Target, the probable endolytic peptidoglycan transglycosylase RlpA from Actinomycetota: MGLPPGFASTGVTFEGVASWYGPGFEGNLTANGEIFDPSKFTAASKELPFGTWLYVEFQGRGVIVRINDRGPYADGRVIDLSQAAAEAIGMSGVGWVTIEILVKT

Starting design, an 88-residue minibinder: SLERKLKVLEDLSEIFATVFRMAKKPKAGESPKLRITPVGASPDGSESESIEVDASSKISDEELRRRIQRIKRLTAQRIFKLIDEEEQ

Structure prediction before any mutation:
Amino acid sequence: MGLPPGFASTGVTFEGVASWYGPGFEGNLTANGEIFDPSKFTAASKELPFGTWLYVEFQGRGVIVRINDRGPYADGRVIDLSQAAAEAIGMSGVGWVTIEILVKT
Amino acid sequence: SLERKLKVLEDLSEIFATVFRMAKKPKAGESPKLRITPVGASPDGSESESIEVDASSKISDEELRRRIQRIKRLTAQRIFKLIDEEEQ
């Protein structure tokens, strides 16, 4: 699998249930202080450092997102994707994803 | 450049510290299943240093830390070579 220029794999992967958010959050501040823009490829994670890049794959389609927010906290979900990221991989509602942690080179 | 490499090391250190915490103490209930594979490792596992960790894992904290540190070093080395090649 070829990554876009400027990214390298850390070799760390994990999987779990993802959901997404966007409507009602436009213009709010994310946990790292950015203005949330549901059209950008970003995501929320409970533990991953802000600025971490992830390759998120759902049913054979993938997207690269950057962590800029915290959560989800309420259940066993591993990540919440921005609306644009979920649309890019065809995920409506919740889905089982695989996630590969990247670094920017 | 040295600056790019230092930034990569800083990012890798923060990422792998988080990975250790995620792997060390899975909460009761749903935990992510982690797989940690050295960059460039053969898919056939002939030099398998891959670690797969979930709630049933029996790996000790010390052995987990040692394996994660080794994988972090190998990952850094490979990324440094990519940076060197790009800057040629």

The site centered on the target's extended stretch from A8 to E15, which offered backbone hydrogen bonding partners and the nonpolar side chains of V12 and F14. It also took in target I101, V103, V78 and the E47–P49 loop. In the starting binder, helix 1 laid L12, F16, I15 and V19 across target T10, V12, I101 and V103, while its E14 and T18 met that loop. Binder strand 1 paired with target G11 and T13, the loop before it reached target F14 and V78, and helix 2 covered target A8 and T10.

All structures and outcomes here reflect how a prediction model saw the interface, and none was measured in a lab.

## Step 1: L12F/K33L/V39D

Predicted affinity was lower with L12F/K33L/V39D than for the starting design, which remained the running best. Binder F12 still met target T10 and V103, and L33 made a backbone hydrogen bond to target E15. However, D39 replaced a valine resting on target T10 with a negative charge near target E100, and binder L34 lost target F14. Charge repulsion was a plausible cost, though it was not tested alone.

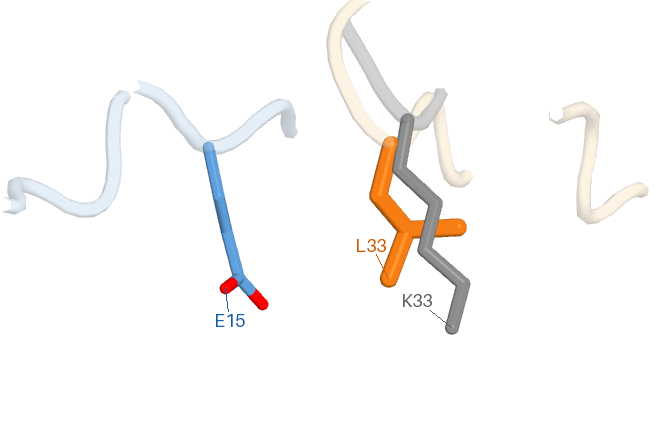
Binder K33L beside target E15, with the old side chain in gray, the new one in orange and the target in blue. Each close-up shows one of several predicted models, with close polar atoms joined by dashes; the discussion ignores those that don't recur across predictions.

## Step 2: R4L/E14V/E30M/I79Y

R4L/E14V/E30M/I79Y sharply decreased predicted affinity and was dropped. Binder M30 reached target V17, G76 and W96, and Y79 added a hydrogen bond to the backbone of target S9. Meanwhile, binder L12 lost target V103, F16 lost target T10, and T75 lost its hydrogen bond to that threonine. The bulky tyrosine may have unsettled the neighboring contacts, but any of the mutations could have contributed.

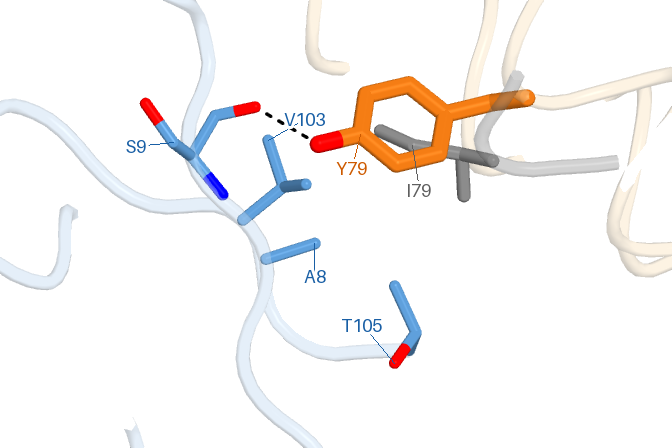
Binder I79Y with target A8, S9, V103 and T105.

## Step 3: L34M/G45E/R65F

With L34M/G45E/R65F, predicted affinity increased, and this design became the running best. Binder M34 lay against target F14 as the leucine had, while positions 45 and 65 stayed off the interface. Binder M22 gained contact with target E47, and T75 gave up its hydrogen bond to target T10. A flexible methionine might fit the aromatic ring more comfortably, although effects of the other mutations within the binder could not be excluded.

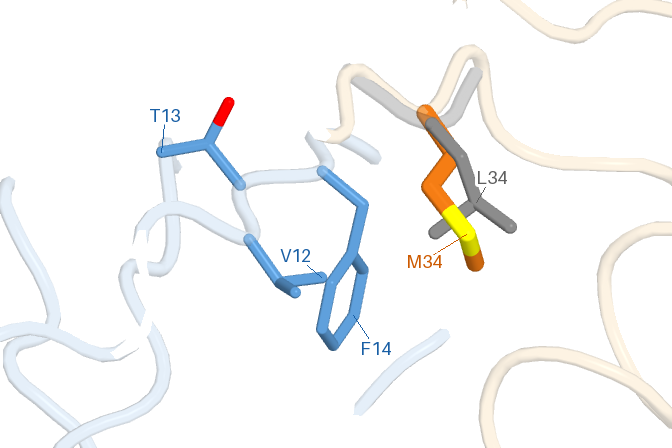
Binder L34M with target V12, T13 and F14.

## Step 4: L12Y

L12Y alone gave a much lower predicted affinity, so leucine stayed. The tyrosine touched the same target residues, T10 and V103. Farther away, binder M22 gained target F14 and L48, while P32 lost target V78. These distant changes suggested that a large ring with a polar tip could not occupy the leucine's space without shifting the binder.

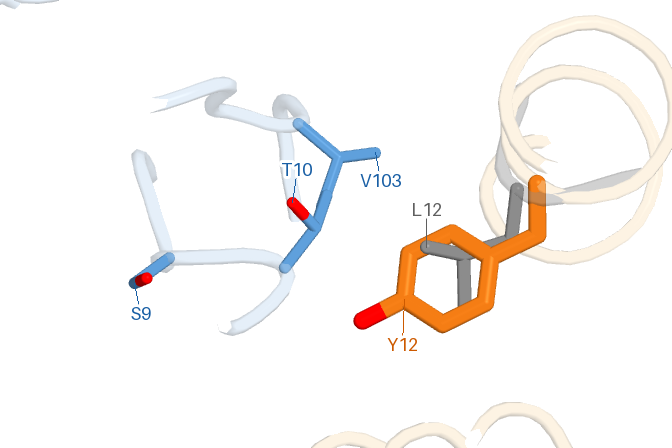
Binder L12Y with target S9, T10 and V103.

## Step 5: S56D/Q77E/K81Q

S56D/Q77E/K81Q left predicted affinity about the same and was not kept. None of these binder positions had a lasting contact with the target before or after. A salt bridge appeared between binder K25 and target E47, but the more negatively charged design showed no net benefit.

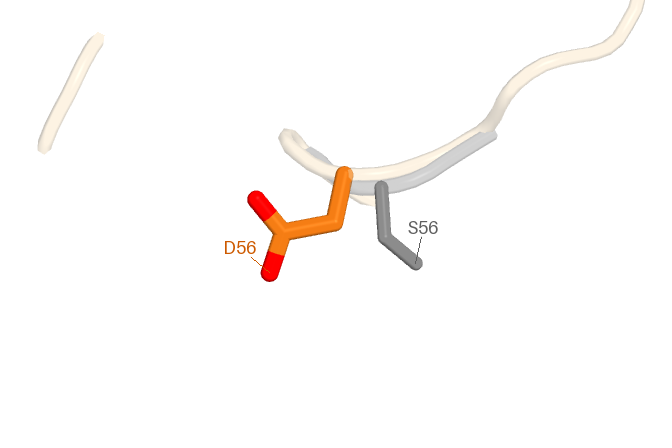
Binder S56D, with no target residue close enough to draw.

## Step 6: R4K/I15E/V19I

Predicted affinity decreased steeply with R4K/I15E/V19I, and the set was discarded. Binder I15 had touched target T52 and I101, whereas E15 kept only T52. Binder I19 reached target I101 as well as V12, and K4 met target T105. The likeliest cost was placing a carboxylate, which needs water or a polar partner, where isoleucine had covered a nonpolar surface.

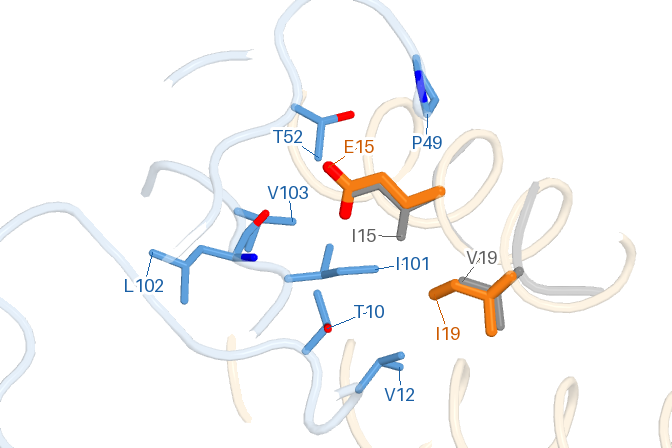
Binder I15E/V19I with nearby target residues, including V12, T52 and I101.

## Step 7: R21K/R35H/T37S/V39K

After R21K/R35H/T37S/V39K, predicted affinity was essentially unchanged, and the running best stood. Binder H35 and S37 preserved the hydrogen bonds to target T13 and G11, as was reasonable for bonds between backbones. Binder K39 exchanged the valine's contacts with target S9 and T10 for contact with G11 and a salt bridge to E100. Lysine complemented that acidic neighbor, unlike the aspartate of step 1, but the lost packing may have offset the gain.

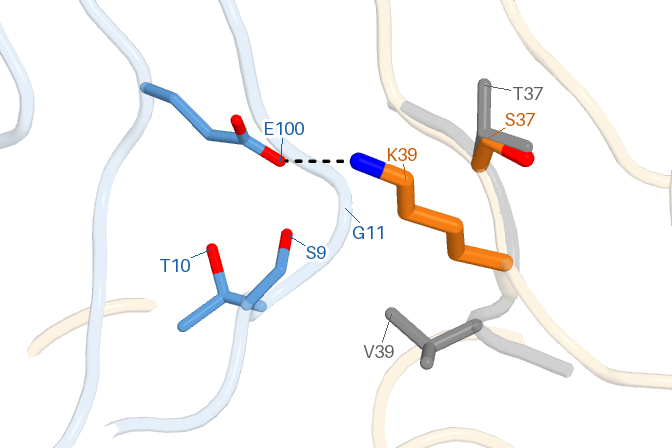
Binder V39K/T37S with target S9, T10, G11 and E100.

## Step 8: M22R/K33R/R35K/I79M

M22R/K33R/R35K/I79M made predicted affinity much lower and was set aside. Binder R33 added a salt bridge to target E15, and the backbone pairing survived. Yet binder R22 only grazed target E47, where methionine had rested. Binder M79 extended beyond target A8 to V103 and T105, while L12 lost target T10. The longer residue at 79 may have crowded L12, though the change at 22 was another candidate.

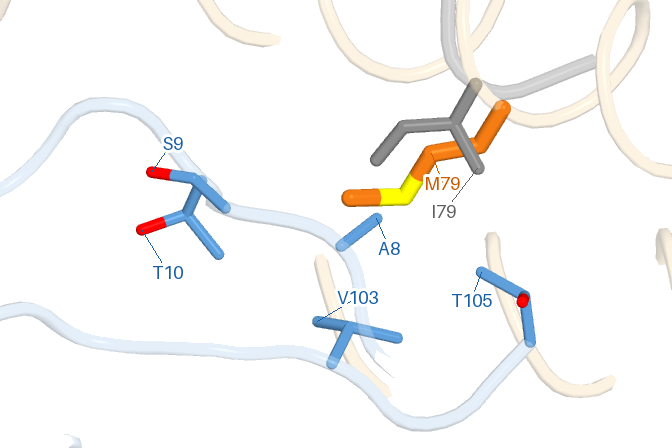
Binder I79M with target A8, S9, T10, V103 and T105.

## Step 9: E49L

The single mutation E49L increased predicted affinity and was carried forward. This position, in binder strand 2, made no consistent contact with the target as either residue, so the contacts did not explain the gain. Leucine may have helped the binder's own sheet hold its shape.

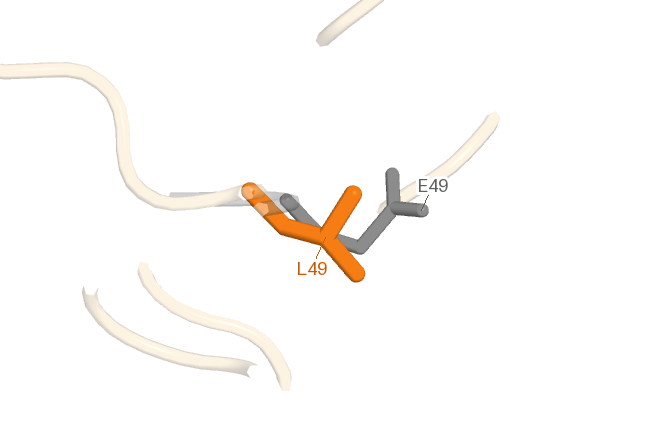
Binder E49L, with no target residue within drawing distance.

## Step 10: K72A

Predicted affinity held steady with K72A, which was not adopted. Neither lysine nor alanine at this helix 2 position engaged the target, and the long, charged side chain appeared dispensable.

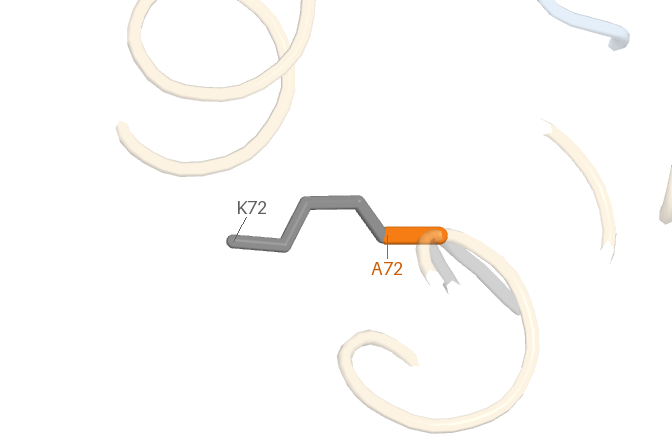
Binder K72A, with no target residue near enough to show.

## Step 11: L12Y

L12Y, now tried on the design carrying E49L, again decreased predicted affinity greatly and was rejected. Binder Y12 retained target T10 and V103 and formed a hydrogen bond to the backbone of target S9. Binder R4 also bonded to the backbone of target T105. The repeat suggested that fit at position 12 mattered more than added hydrogen bonds.

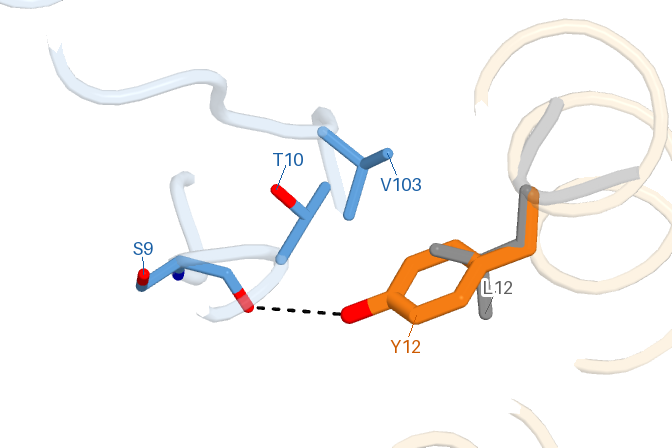
Binder L12Y beside target S9, T10 and V103.

## Step 12: P32S/K33I/M34R

For P32S/K33I/M34R, predicted affinity was far lower, and the existing loop was retained. Binder S32 only brushed target F14, against which proline had sat. I33 met target V12 and F14 but lacked the lysine's backbone bond to target E15. Binder R34 paired with target T13 and formed a salt bridge to E15. Binder L12 and V39 both lost target T10, so the rearranged loop seemed to gain its contacts at the expense of the central ones.

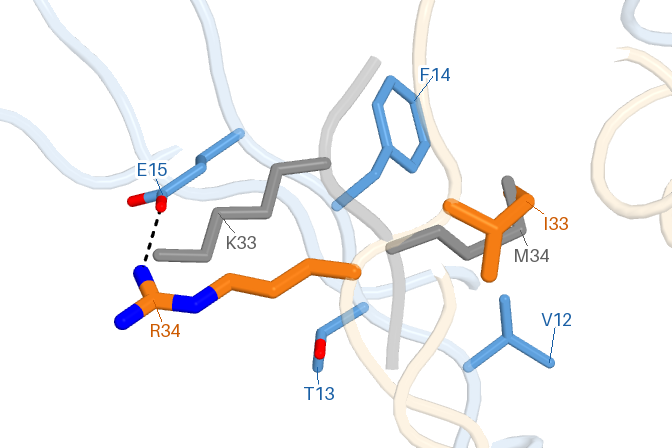
Binder M34R/K33I with target V12, T13, F14 and E15.

## Step 13: D11E/L12F/V19N/A28G

D11E/L12F/V19N/A28G brought a large decrease in predicted affinity and was not carried forward. Binder F12 and N19 kept their predecessors' partners, E11 stayed marginal, and G28 remained off the target. Binder K33 lost its hold on target E15, including the backbone bond. A polar asparagine against target V12 and a bulky ring against target T10 and V103 were both plausible liabilities, and glycine could have loosened the helix.

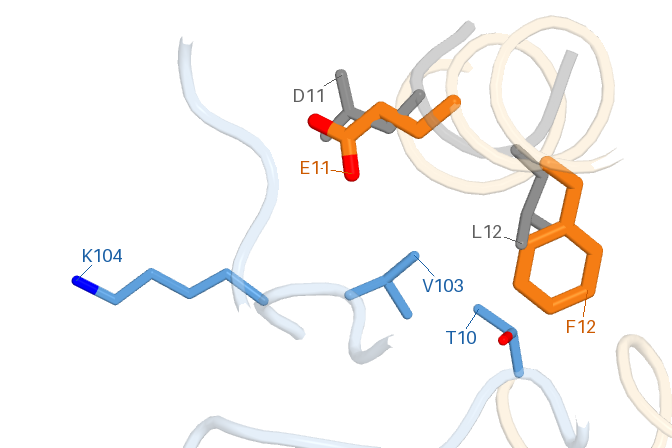
Binder L12F/D11E with target T10, V103 and K104.

## Step 14: P26A/P38L/F80L/L82Q

Predicted affinity was higher with P26A/P38L/F80L/L82Q, which became the running best. Binder L38 settled against target V12, whereas proline had made no stable contact. Binder A26 and L80 stayed off the target, and Q82 only skimmed target A8. Binder M22 gained target F14, and K25 formed a salt bridge with target E47.

The strand pairing also slid by two residues. Binder R35 took over target E15 from K33, with T37 now bonded to target T13 and V39 to target G11. Binder I36 moved onto target F14, which P32 left. Proline lacks a backbone NH and suits paired strands poorly, so P38L may have allowed the new alignment, although no variant isolated it.

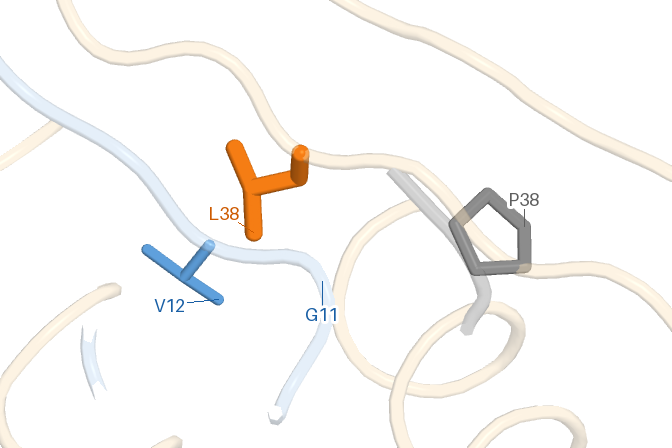
Binder P38L with target G11 and V12, the old binder laid onto the new pose.

## Step 15: R4P/R35M/I36N/I79M

R4P/R35M/I36N/I79M lowered predicted affinity by a wide margin and was dropped. Binder N36 traded the isoleucine's contact with target F14 for a hydrogen bond to the backbone of target G11, and M35 paired with target T13 instead of E15. Binder P32 lost target K46, G76 and R77, while M79 reached target V103. Removing a nonpolar anchor may have let the strand slip back, and proline at position 4 could also have disturbed helix 1.

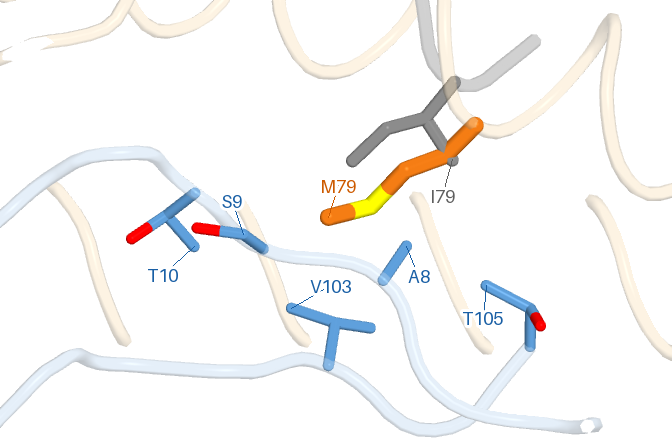
Binder I79M beside target A8, S9, T10, V103 and T105.

## Step 16: F16W

With F16W, predicted affinity decreased, and phenylalanine was kept. Binder F16 had spanned target T10 and V12, but tryptophan held only V12. The larger ring apparently could not lie across this surface in the same way, despite offering more nonpolar area.

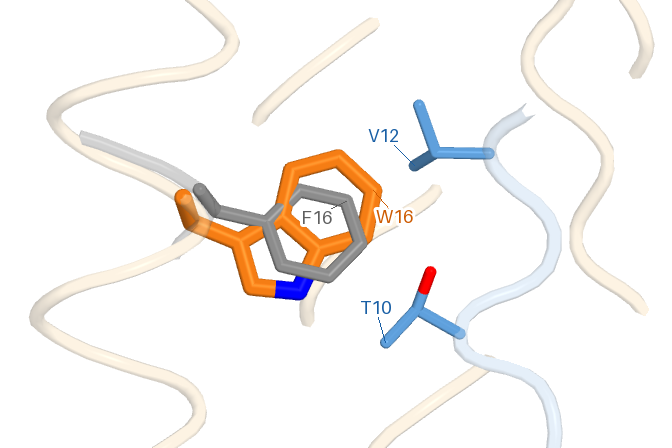
Binder F16W with target T10 and V12.

## Step 17: M22H/P32F/R78K

The M22H/P32F/R78K design had lower predicted affinity and did not replace the running best. Binder H22 hydrogen bonded to target E47 but gave up the methionine's contacts with target F14 and L48. Binder F32 left the patch that proline had occupied at target K46, G76, R77 and V78, and K78 lacked the arginine's bond to the backbone of target S9. Each mutation removed something, so the cost could not be assigned to one.

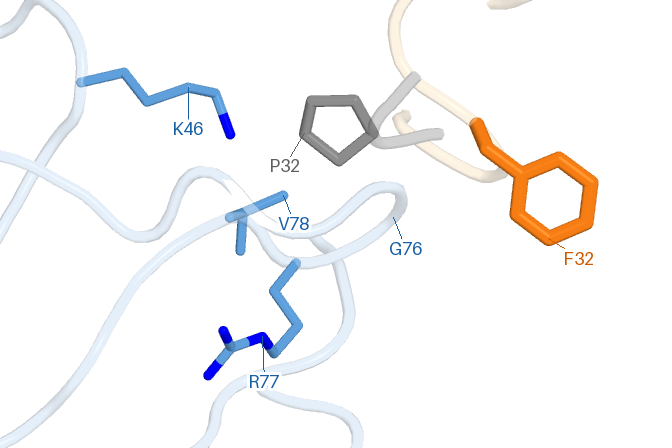
Binder P32F with target K46, G76, R77 and V78.

## Step 18: E14W

E14W made no appreciable difference to predicted affinity and was not retained. Binder E14 had leaned on target P49, which tryptophan touched only lightly. This position seemed tolerant, with little to gain from a larger side chain.

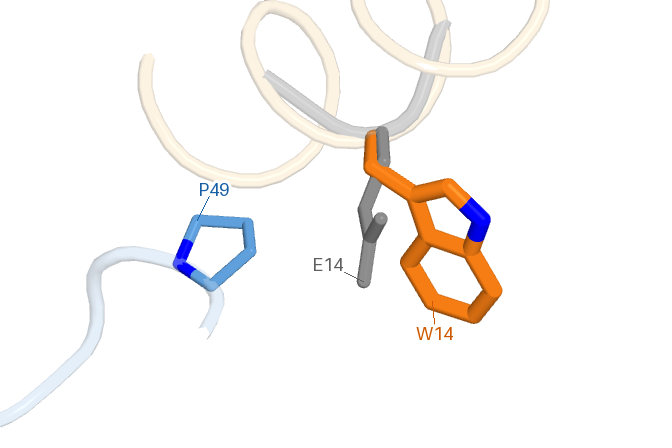
Binder E14W with target P49.

## Step 19: L12M

Predicted affinity stayed about level with L12M, leaving the running best in place. Binder M12 lost target T10 and only grazed V103. Elsewhere, binder I15 gained target T52, P32 lost target K46, and T75 lost its hydrogen bond to target T10. Tyrosine had kept the leucine's partners yet fared much worse, suggesting that this position tolerated a loose, flexible chain better than rigid bulk.

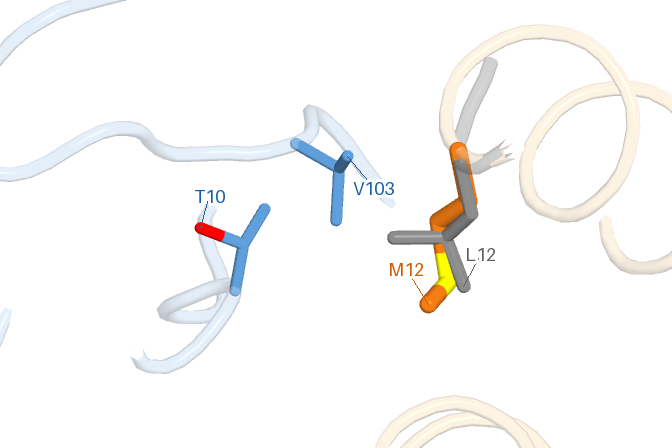
Binder L12M with target T10 and V103.

## The resulting design

The overall best came from step 14, with a confidently modelled interface and a far higher predicted affinity than the start. It carried P26A/L34M/P38L/G45E/E49L/R65F/F80L/L82Q.

Final sequence: SLERKLKVLEDLSEIFATVFRMAKKAKAGESPKMRITLVGASPDESESLSIEVDASSKISDEELFRRIQRIKRLTAQRILKQIDEEEQ

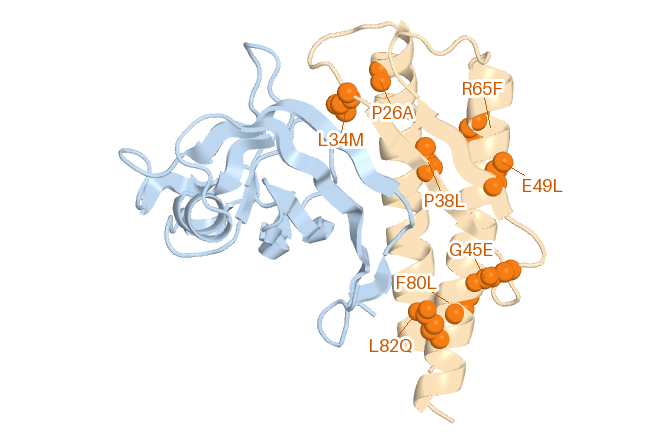
The whole final complex, with the target in pale blue, the binder in pale orange and side chains that differ from the start as orange spheres.

## What the predictions favored

The predictions favored a nonpolar helix face of well-matched size: binder L12 against target T10 and V103, I15 against target I101, and F16 and V19 against target V12. Toward the target's E47–P49 loop, binder T18 and M22 supplied packing and K25 a salt bridge. On helix 2, binder T75 and R78 bonded to the target backbone at T10 and S9, and I79 covered target A8.

They also favored a strand paired with target G11, T13 and E15, with nonpolar binder I36 and L38 over target F14 and V12. In the preceding loop, compact P32 and flexible M34 covered the area around target V78. The binder's own fold deserved attention too, since E49L helped without a target contact.

The clearest things to avoid in the binder were tyrosine at 12 and tryptophan at 16, each tested alone. Combined mutations argued less directly against phenylalanine at 12, polar residues at 15, 19, 22 and 36, an acid near target E100, replacement of P32, and longer side chains at 79. New hydrogen bonds and salt bridges were not enough on their own, and the predictions generally favored keeping the nonpolar fit and strand pairing intact.